The target is a YfiR family protein from Nitrosomonas.

Target sequence: MKVAFLYNFAAYTEWPDRHGQDLNLCIYGDNPFGEHLQHLQQKKINGHEIIIRHTKNINDLSNCQMIFITQSVIGNLDDIIMLSHERPILTVADTPGTASQGIMLNMAVKEGKITFEANIITAKNSGLRLSSQLLRFASKVYQ

Starting binder sequence: MSVEDLLFDAVDQAITAPDPASITLEGKTYKLSDKQKENLLDALPIFMSDLESIEDEKEAVEELMEVIEKAAQ

Predicted complex (target, then binder):
């Protein structure tokens, strides 16, 4: 189910300039989704294919349009925030407290439902626009 | 086809559709006004939030199709 939210986050986000690039969704750290990520492979958003990439090397992340920061690498959070601050890269996590620290979208599970917090200050500073249709569902918006 | 696949297809079609929007799922075609398209795009994230609690795949597909049909009314 979190994979469906990854798709939705990407679909409701506008990047400033993609020039025909596919959407590289990078999973940073240990893959928590297993084979469920295959539902995203070759799907399209605004005519661009979603490409799933796995890496444990932070130097690979500057090429991503979207990064999921796994709990396995949350110790590197400051480095990811610094890297993404200079680039239009959508940052997503599922570790409590990351949205207030500058991650754009953080998923949580509460009472069997997925919720998320949004940081639109960080998104705007990175040149990304999160749709109001997505933001209506945020449990909290940092603005 | 899984409910996730249908959901992804519905969202992509609704986002990319010209005016009037047209989406096709499970062999059914829905024509949507601009307002109906906005209503659908508002409703799909709600469905997605609730999807975690629906364990039966067939039930989940039926609920997705109801969301789409309601938006198209």
């Amino acid at each position: 189910m979190k994979v469906a939210f990854l798709y939705n986050f990407a679909a409701y986000t506008e990047w400033p300039d993609r020039h025909g690039q596919d959407l590289n969704l990078c999973i940073y750290g240990d893959n928590p989704f297993g084979e469920h990520l295959q539902h995203l492979q070759q799907k399209k958003i605004n005519g661009h294919e979603i490409i799933i990439r796995h890496t444990k090397n932070i130097n690979d992340l500057s090429n991503c349009q979207m990064i999921f920061i796994t709990q396995s690498v949350i110790g590197n959070l400051d480095d990811i925030i610094m890297l993404s601050h200079e680039r239009p890269i959508l940052t997503v996590a599922d570790t409590p407290g990351t949205a207030s620290q500058g991650i754009m979208l953080n998923m949580a599970v509460k009472e069997g439902k997925i919720t998320f917090e949004a940081n639109i200050i960080t998104a705007k500073n990175s040149g990304l626009r999160l749709s109001s249709q997505l933001l209506r569902f945020a449990s909290k918006v940092y603005q | 086809m899984s409910v996730e696949d249908l959901l992804f297809d519905a969202v992509d079609q609704a986002i990319t559709a010209p005016d009037p929007a047209s989406i096709t799922l499970e062999g059914k075609t829905y024509k949507l006004s601009d307002k109906q398209k906005e209503n659908l795009l508002d409703a799909l994230p709600i469905f997605m939030s609730d999807l975690e609690s629906i364990e039966d795949e067939k039930e989940a597909v039926e609920e997705l199709m109801e969301v789409i049909e309601k938006a198209a009314q």

All structures and binding effects described here are computed predictions, not experimental measurements.

## Mutant 1: Met48→Ala

Met48 lies in the binder's second helix. The starting design, which serves as the first reference, has no reliably modelled placement on the target, so no contacts can be assigned to this residue.

The mutant is predicted to bind better and becomes the reference. The binder now settles into a defined position, with Ala48 against the target's Phe5. A small side chain probably lets the helix approach more closely.

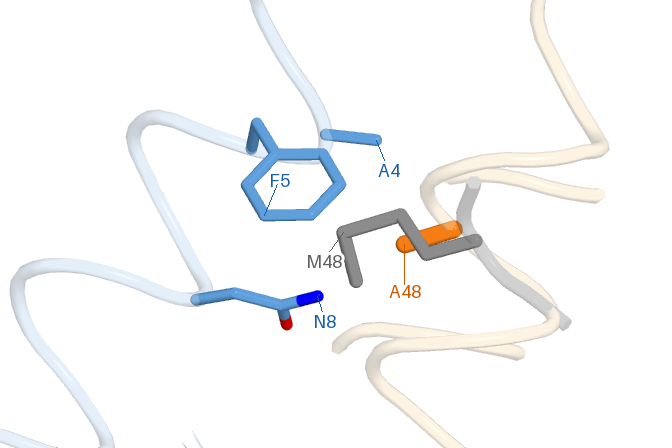
Met48→Ala beside the target's Ala4, Phe5 and Asn8, with the old side chain gray, the new one orange and target residues blue. Only one of the repeated predictions is pictured each time, with dashes for its possible hydrogen bonds; the text goes by what most predictions agree on, which may be fewer bonds.

## Mutant 2: Leu7→Asp + Glu38→Asn + Asp50→Asn + Glu52→Ser

Leu7, in the binder's first helix, grazes the target's Ala4. In the second helix, Glu38 makes a backbone hydrogen bond to target Gln133, and Asp50 forms a salt bridge with target Lys113. Glu52 rests on the target's Gly112 and Ile114 and hydrogen-bonds to the backbone of its Met1.

Predicted binding is weaker, and the reference stands. The binder no longer docks in a dependable way, but the loss cannot be traced to any one mutation.

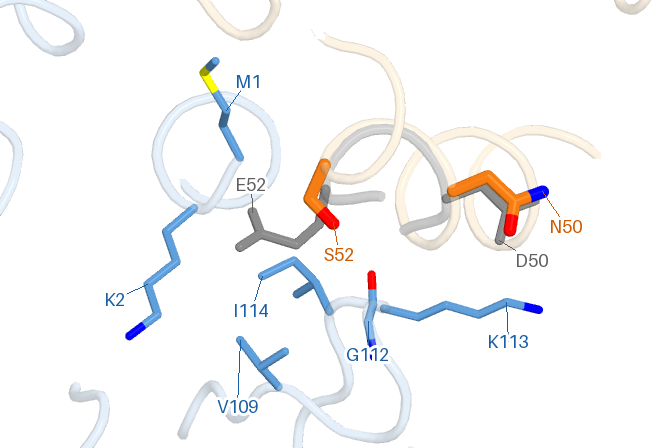
Glu52→Ser and Asp50→Asn, overlaid on the reference near the target's Met1, Gly112, Lys113 and Ile114.

## Mutant 3: Asp5→Glu + Phe8→Arg + Asp42→Leu + Asp50→Pro

The binder's Asp5, Asp42 and Asp50 form salt bridges with the target's Lys43, Arg136 and Lys113, respectively. Binder Phe8 nestles among target Val3, Ala4, Tyr7, His39, Leu40 and Lys43.

This combination is expected to hurt and is dropped. No clear binding arrangement emerges. Placing a charge in a largely nonpolar pocket, removing acidic groups and putting proline in a helix could each contribute.

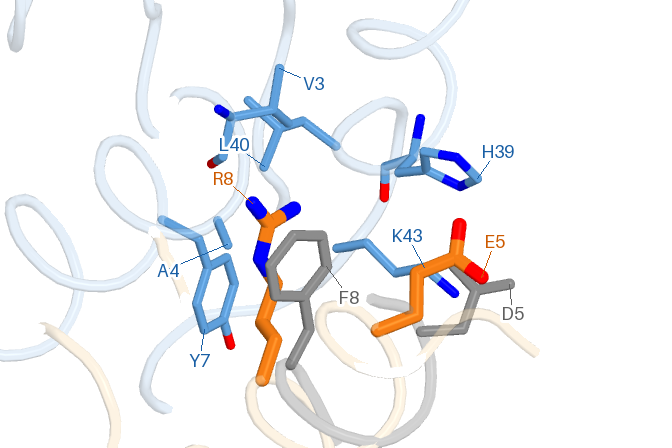
Phe8→Arg and Asp5→Glu, overlaid on the reference near the target's Val3, Tyr7, His39, Leu40 and Lys43.

## Mutant 4: Asp5→Tyr

Here Asp5 changes alone. It lies against the target's Lys43 and pairs with its positive charge.

The mutant is predicted to bind worse and is set aside. Its position on the target becomes uncertain. Tyrosine cannot form the salt bridge, which may be an important anchor at this stage.

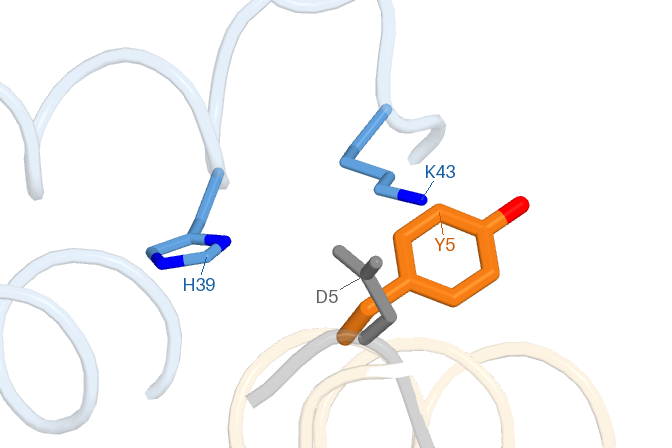
Asp5→Tyr, overlaid on the reference beside the target's His39 and Lys43.

## Mutant 5: Pro45→Met

Pro45 sits within the binder's second helix and contacts only the target's Tyr12.

Predicted binding is much stronger, making this mutant the reference. Met45 keeps the Tyr12 contact and also reaches the target's Phe5, Asn8, Leu134 and Phe137. Its long, flexible side chain appears to fill a mostly hydrophobic hollow, and removing proline may also favor a regular helix. Elsewhere, binder Ser2 gains a hydrogen bond to target His39 and binder Glu38 a salt bridge to target Arg136, while binder Leu41 and Ser53 lose contacts.

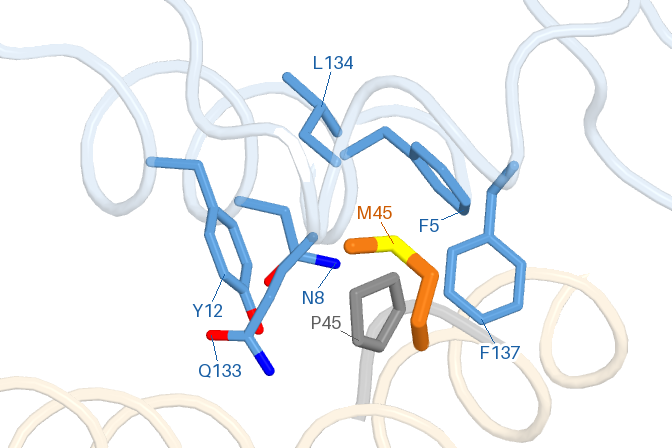
Pro45→Met among the target's Phe5, Asn8, Tyr12, Leu134 and Phe137.

## Mutant 6: Ser49→Gln

One helical turn farther along, binder Ser49 touches the target's Phe5 and hydrogen-bonds to the backbone of Ile114, in a target strand.

The mutation is expected to help and is carried forward. Gln49 makes the same contacts, and the salt bridge from binder Glu38 disappears, so the contacts do not explain the gain. Glutamine's greater preference for helices is one possibility.

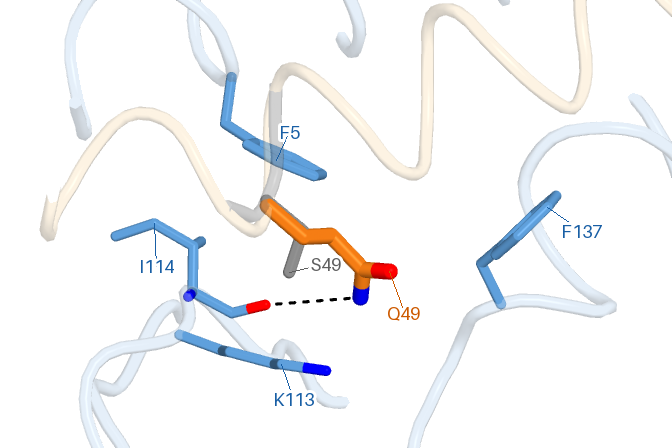
Ser49→Gln near the target's Phe5, Lys113, Ile114 and Phe137.

## Mutant 7: Val11→Leu

Val11, in the binder's first helix, leans on the target's Tyr7.

The mutation is predicted to destabilize the complex substantially, and the reference is unchanged. Leu11 still meets Tyr7, but the surrounding contacts shift. Binder Glu4 and Asp5 replace Ser2 as hydrogen-bond partners of target His39, and binder Phe8 reaches target Met1. The Asp5 salt bridge to target Lys43 and the Phe8 backbone hydrogen bond to target Tyr7 are lost. The larger side chain may nudge the helix into a position that suits its present neighbors poorly.

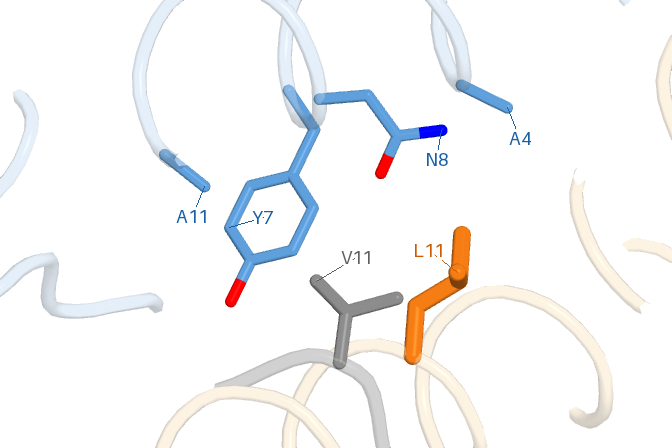
Val11→Leu beside the target's Ala4, Tyr7, Asn8 and Ala11.

## Mutant 8: Val11→Leu + Asp12→Glu + Ile15→Tyr + Asp50→Asn

In the reference, binder Val11 contacts target Tyr7, and binder Asp12 hydrogen-bonds to the backbone of target Asn46. Binder Ile15 lies on the target's Ala11 and Tyr12, while binder Asp50 pairs with target Lys113.

Together, these mutations are predicted to stabilize the complex, and all four enter the reference. Leu11 stays on Tyr7, and much of the previous mutant's rearrangement recurs. Now, however, Glu12 lies against the target's Tyr7 and Lys43, forms a salt bridge with Lys43 and hydrogen-bonds to the backbone of Lys44. Tyr15 spreads across the target's Tyr7, Ala11, Tyr12 and Ile45 and hydrogen-bonds to its Asn8. Binder Thr16 gains contact with target Lys44, whereas Asn50 only brushes Lys113.

The longer side chains at positions 12 and 15 may suit the shifted helix, although no single mutation can be credited.

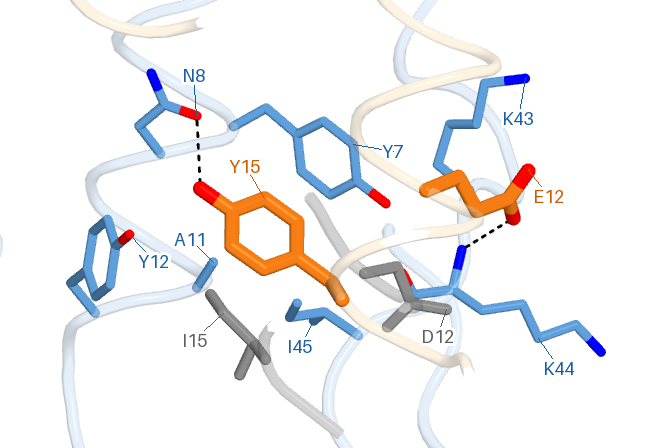
Ile15→Tyr and Asp12→Glu near the target's Tyr7, Asn8, Tyr12, Lys43, Lys44 and Ile45.

## Mutant 9: Glu4→Thr

Near the start of the binder's first helix, Glu4 touches the target's Met1 and His39 and hydrogen-bonds to both His36 and His39.

Threonine is expected to hurt here, so Glu4 stays. Thr4 retains the packing but makes neither hydrogen bond, probably because it is too short. A new bond from binder Asp5 to His39 does not appear to compensate.

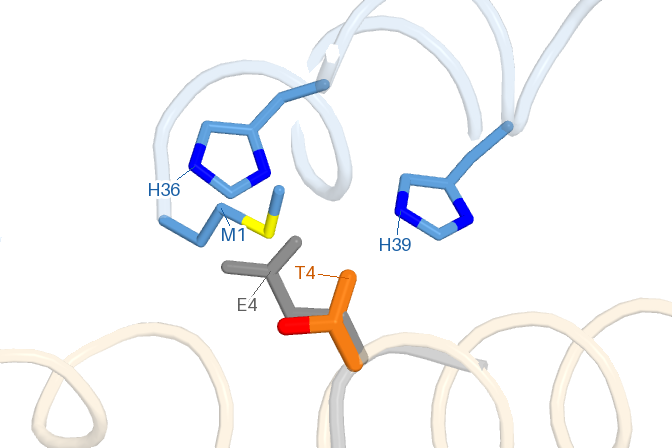
Glu4→Thr beside the target's Met1, His36 and His39.

## Mutant 10: Glu12→Arg

Binder Glu12 rests on the target's Tyr7 and Lys43, pairing with the Lys43 charge and hydrogen-bonding to the Lys44 backbone.

With arginine, predicted binding is far weaker, and the mutation is discarded. Arg12 loses these interactions and brings a positive charge close to Lys43. Binder Glu4 and Thr16 also lose contacts, suggesting that repulsion unsettles a long stretch of the helix.

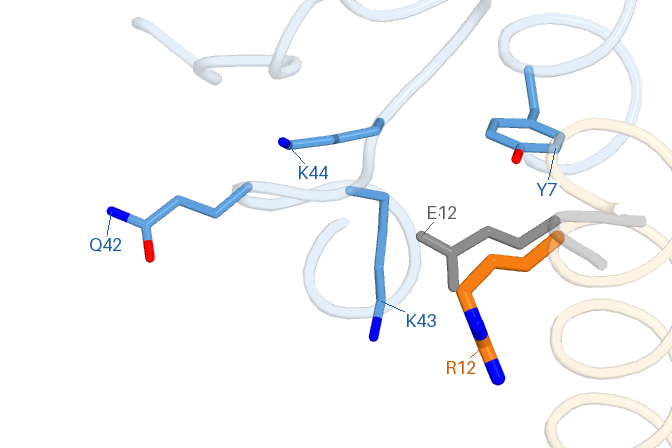
Glu12→Arg near the target's Tyr7, Gln42, Lys43 and Lys44.

## Mutant 11: Asp42→Gly

Asp42, in the binder's second helix, engages a target helix through a hydrogen bond to Gln133, a salt bridge with Arg136 and packing against Phe137.

The mutant is predicted to bind much worse and is not kept. Gly42 makes only glancing contact with Arg136 and Phe137. Loss of the polar anchor is the likely cause, and glycine may also loosen the helix.

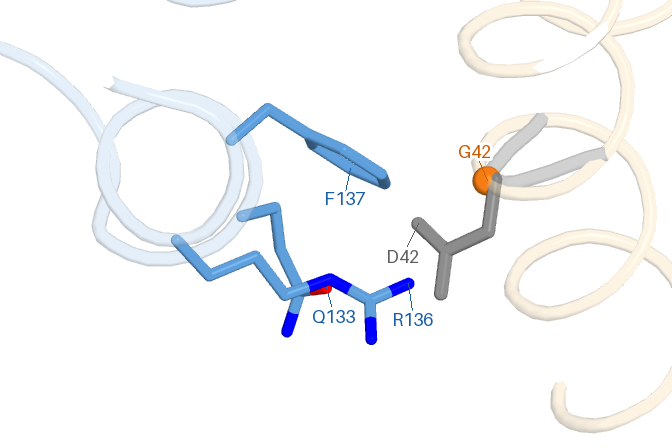
Asp42→Gly beside the target's Gln133, Arg136 and Phe137.

## Mutant 12: Glu12→Gln

This mutation preserves the length of binder Glu12 but removes its charge. The glutamate contacts the target's Tyr7, the Lys43 side chain and the Lys44 backbone.

Predicted binding is essentially unchanged, and the reference keeps Glu12. Gln12 retains the packing and the hydrogen bond to Lys44, giving up only the salt bridge. Shape and hydrogen bonding therefore seem to matter more here than negative charge.

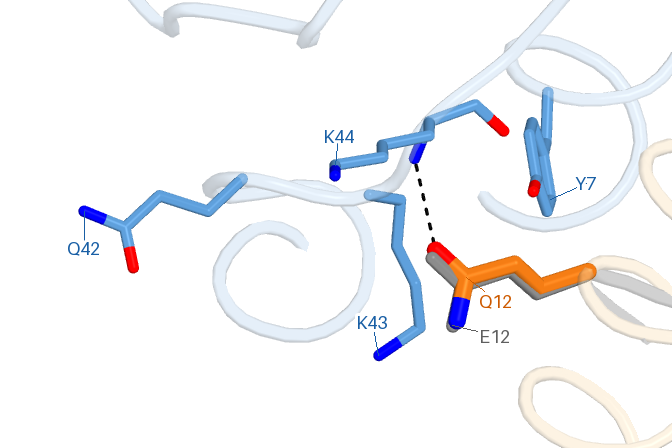
Glu12→Gln near the target's Tyr7, Gln42, Lys43 and Lys44.

## Mutant 13: Glu52→His

In the current reference, binder Glu52 only skims the target's Met1, Lys2 and Ile114.

Histidine is predicted to destabilize the complex, so Glu52 remains. His52 gains a hydrogen bond to the backbone of target Gly112 and lies against target Lys113, which leaves the decline unexplained by direct contacts. A negative charge may be useful near these target lysines even without a salt bridge.

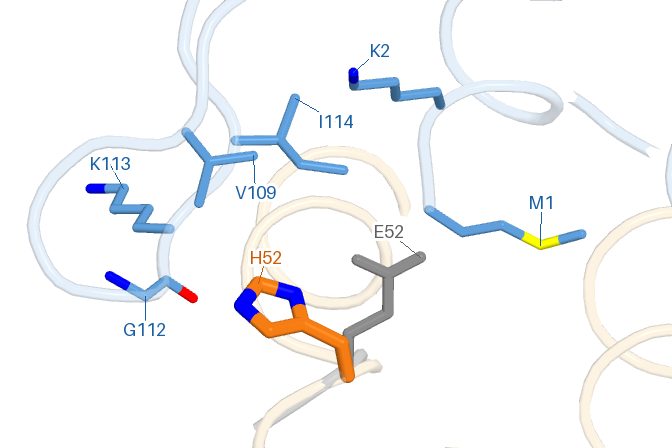
Glu52→His near the target's Met1, Lys2, Gly112, Lys113 and Ile114.

## Mutant 14: Ala48→Lys

Binder Ala48 sits against the target's Phe5, and its backbone hydrogen-bonds to that of target Met1.

The mutation is expected to hurt severely and is rejected. The binder no longer has a well-defined place on the target, just as with the original Met48. Two long side chains, one nonpolar and one charged, thus behave alike, which suggests that this position has very little room.

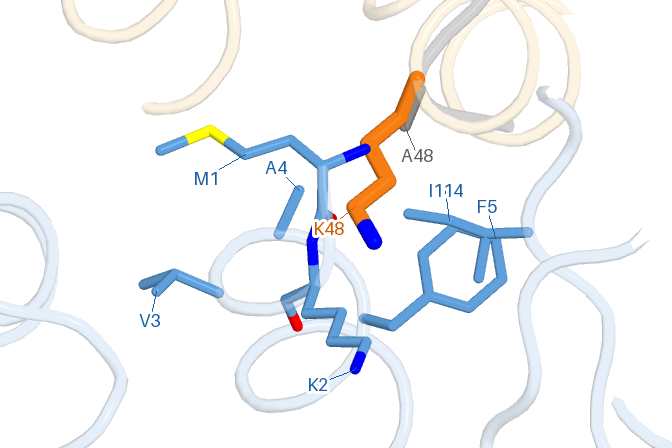
Ala48→Lys, overlaid on the reference near the target's Met1, Lys2, Phe5 and Ile114.

## Mutant 15: Ile46→Phe

Ile46, next to Met45 in the binder's second helix, packs against the target's Phe137.

The mutant is predicted to bind worse, leaving the reference as it is. Although larger, Phe46 makes only marginal contact with Phe137. The rigid ring apparently fits this surface less well than branched isoleucine does.

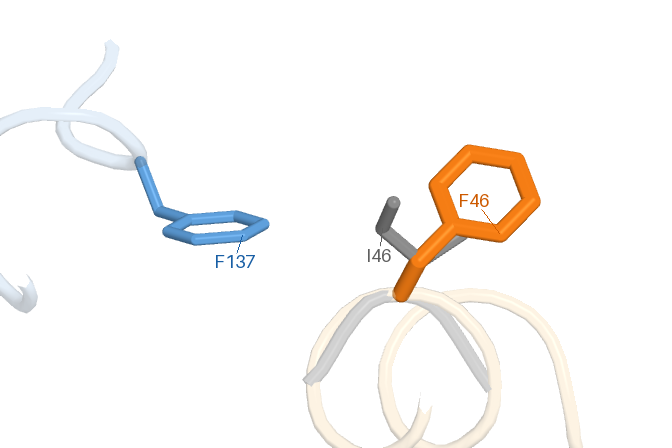
Ile46→Phe beside the target's Phe137.

## Mutant 16: Asn50→Ser

Binder Asn50 lies at the edge of the interface, in slight contact with the target's Lys113.

Serine is expected to make little difference, and Asn50 is retained. Ser50 lightly touches the target's Gly112 and Lys113, and binder Glu52 moves against target Met1. Neither small polar residue seems to contribute much at position 50.

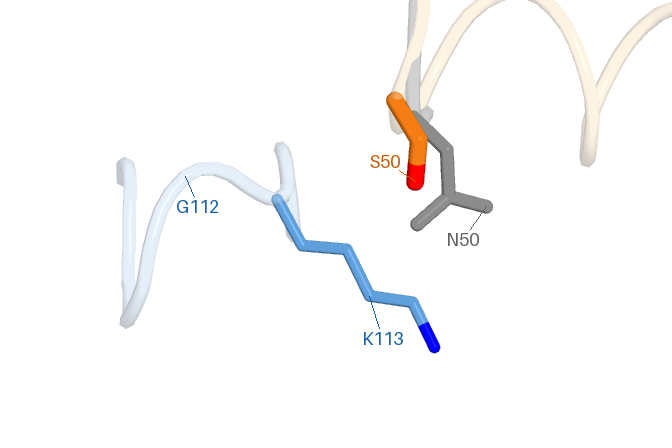
Asn50→Ser beside the target's Gly112 and Lys113.

## Mutant 17: Glu12→Lys

Lysine replaces binder Glu12, which packs on the target's Tyr7 and makes polar contacts with Lys43 and the Lys44 backbone.

Predicted binding is much weaker, and Glu12 is kept. Lys12 scarcely reaches Tyr7 and Lys43, and binder Thr16 loses its contact with Lys44. Taken with the arginine and glutamine mutants, this suggests that the lysine-rich target strand accepts an acidic or neutral partner but repels a basic one.

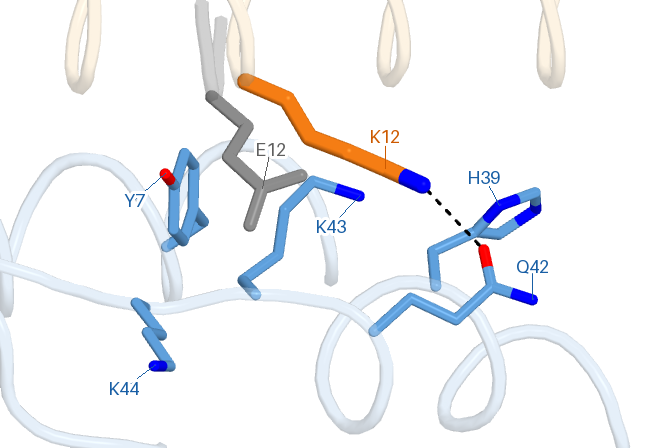
Glu12→Lys near the target's Tyr7, His39, Lys43 and Lys44.

## Mutant 18: Leu11→Val + Tyr15→Trp + Asp42→Leu + Asn50→Val

Binder Leu11 and Tyr15 both touch the target's Tyr7, and Tyr15 also contacts its Asn8, Ala11, Tyr12 and Ile45. Binder Asp42 engages target Gln133, Arg136 and Phe137, while binder Asn50 grazes target Lys113.

The set is predicted to destabilize the complex greatly and is not adopted. The model finds no convincing docked position. Leucine lacks the carboxylate of Asp42, and tryptophan lacks the hydroxyl of Tyr15, but the effects of the four mutations cannot be separated.

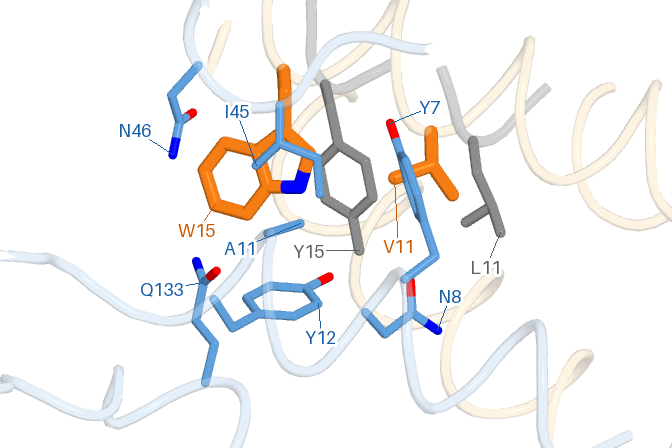
Tyr15→Trp and Leu11→Val, overlaid on the reference near the target's Tyr7, Asn8, Ala11, Tyr12 and Ile45.

## Mutant 19: Leu11→Val

This mutation alone restores the starting residue at binder position 11, where leucine rests on the target's Tyr7.

The mutant is predicted to bind far worse, so Leu11 stays. Val11 still touches Tyr7, and the earlier contacts of binder Ser2, Asp5 and Phe8 return. In exchange, binder Glu4 loses its hydrogen bond to target His39, binder Phe8 leaves target Met1, and binder Glu12 no longer packs on Tyr7.

Valine is thus favored in the earlier sequence and leucine in this one. Position 11 probably sets how the helix lies, so its preferred size depends on its neighbors.

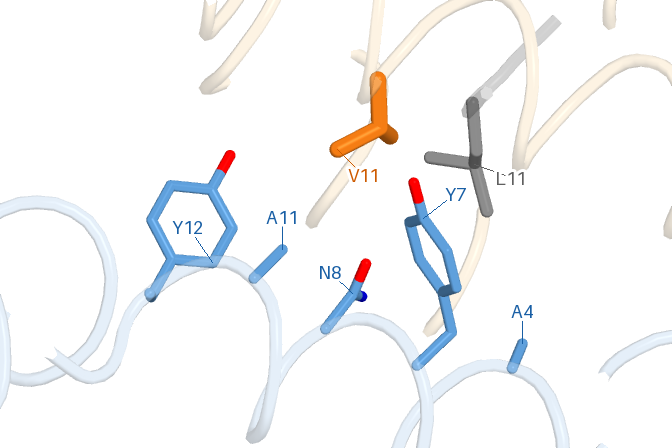
Leu11→Val beside the target's Ala4, Tyr7, Asn8, Ala11 and Tyr12.

## The final design

The best design is mutant 8, which is predicted to bind far better than the start and has a confidently modelled interface. It carries Val11→Leu + Asp12→Glu + Ile15→Tyr + Pro45→Met + Met48→Ala + Ser49→Gln + Asp50→Asn.

Final binder sequence: MSVEDLLFDALEQAYTAPDPASITLEGKTYKLSDKQKENLLDALMIFAQNLESIEDEKEAVEELMEVIEKAAQ

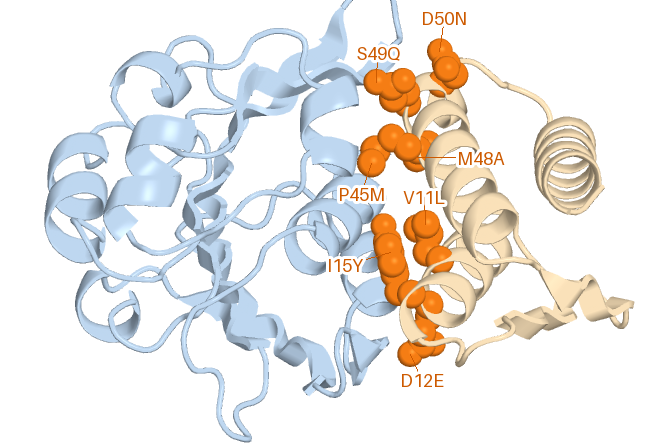
The final complex, with the target pale blue, the binder pale orange and side chains that differ from the start shown as orange spheres.

## What this target wants from a binder

The predictions favor two helices that cover the target's aromatic residues and add polar contacts at the margins. On the binder's first helix, Phe8, Leu11 and Tyr15 surround target Tyr7, with leucine preferred only in the sequence that also carries Glu12, Tyr15 and Asn50. Position 4 favors a long hydrogen-bonding side chain such as glutamate for the target's His36 and His39. Position 12 accepts glutamate or glutamine beside target Lys43.

On the second helix, the predictions favor aspartate at 42 for the target's Gln133 and Arg136, and flexible, nonpolar methionine at 45 among its Phe5, Tyr12 and Phe137. They also favor isoleucine at 46 against target Phe137, small alanine at 48 against target Phe5, and glutamine at 49 along the target's Ile114 backbone. Position 50 tolerates asparagine or serine.

Binder substitutions to avoid, according to the predictions, are a positive charge at 12, a long side chain at 48, glycine at 42, proline at 45, threonine at 4, phenylalanine at 46 and histidine at 52.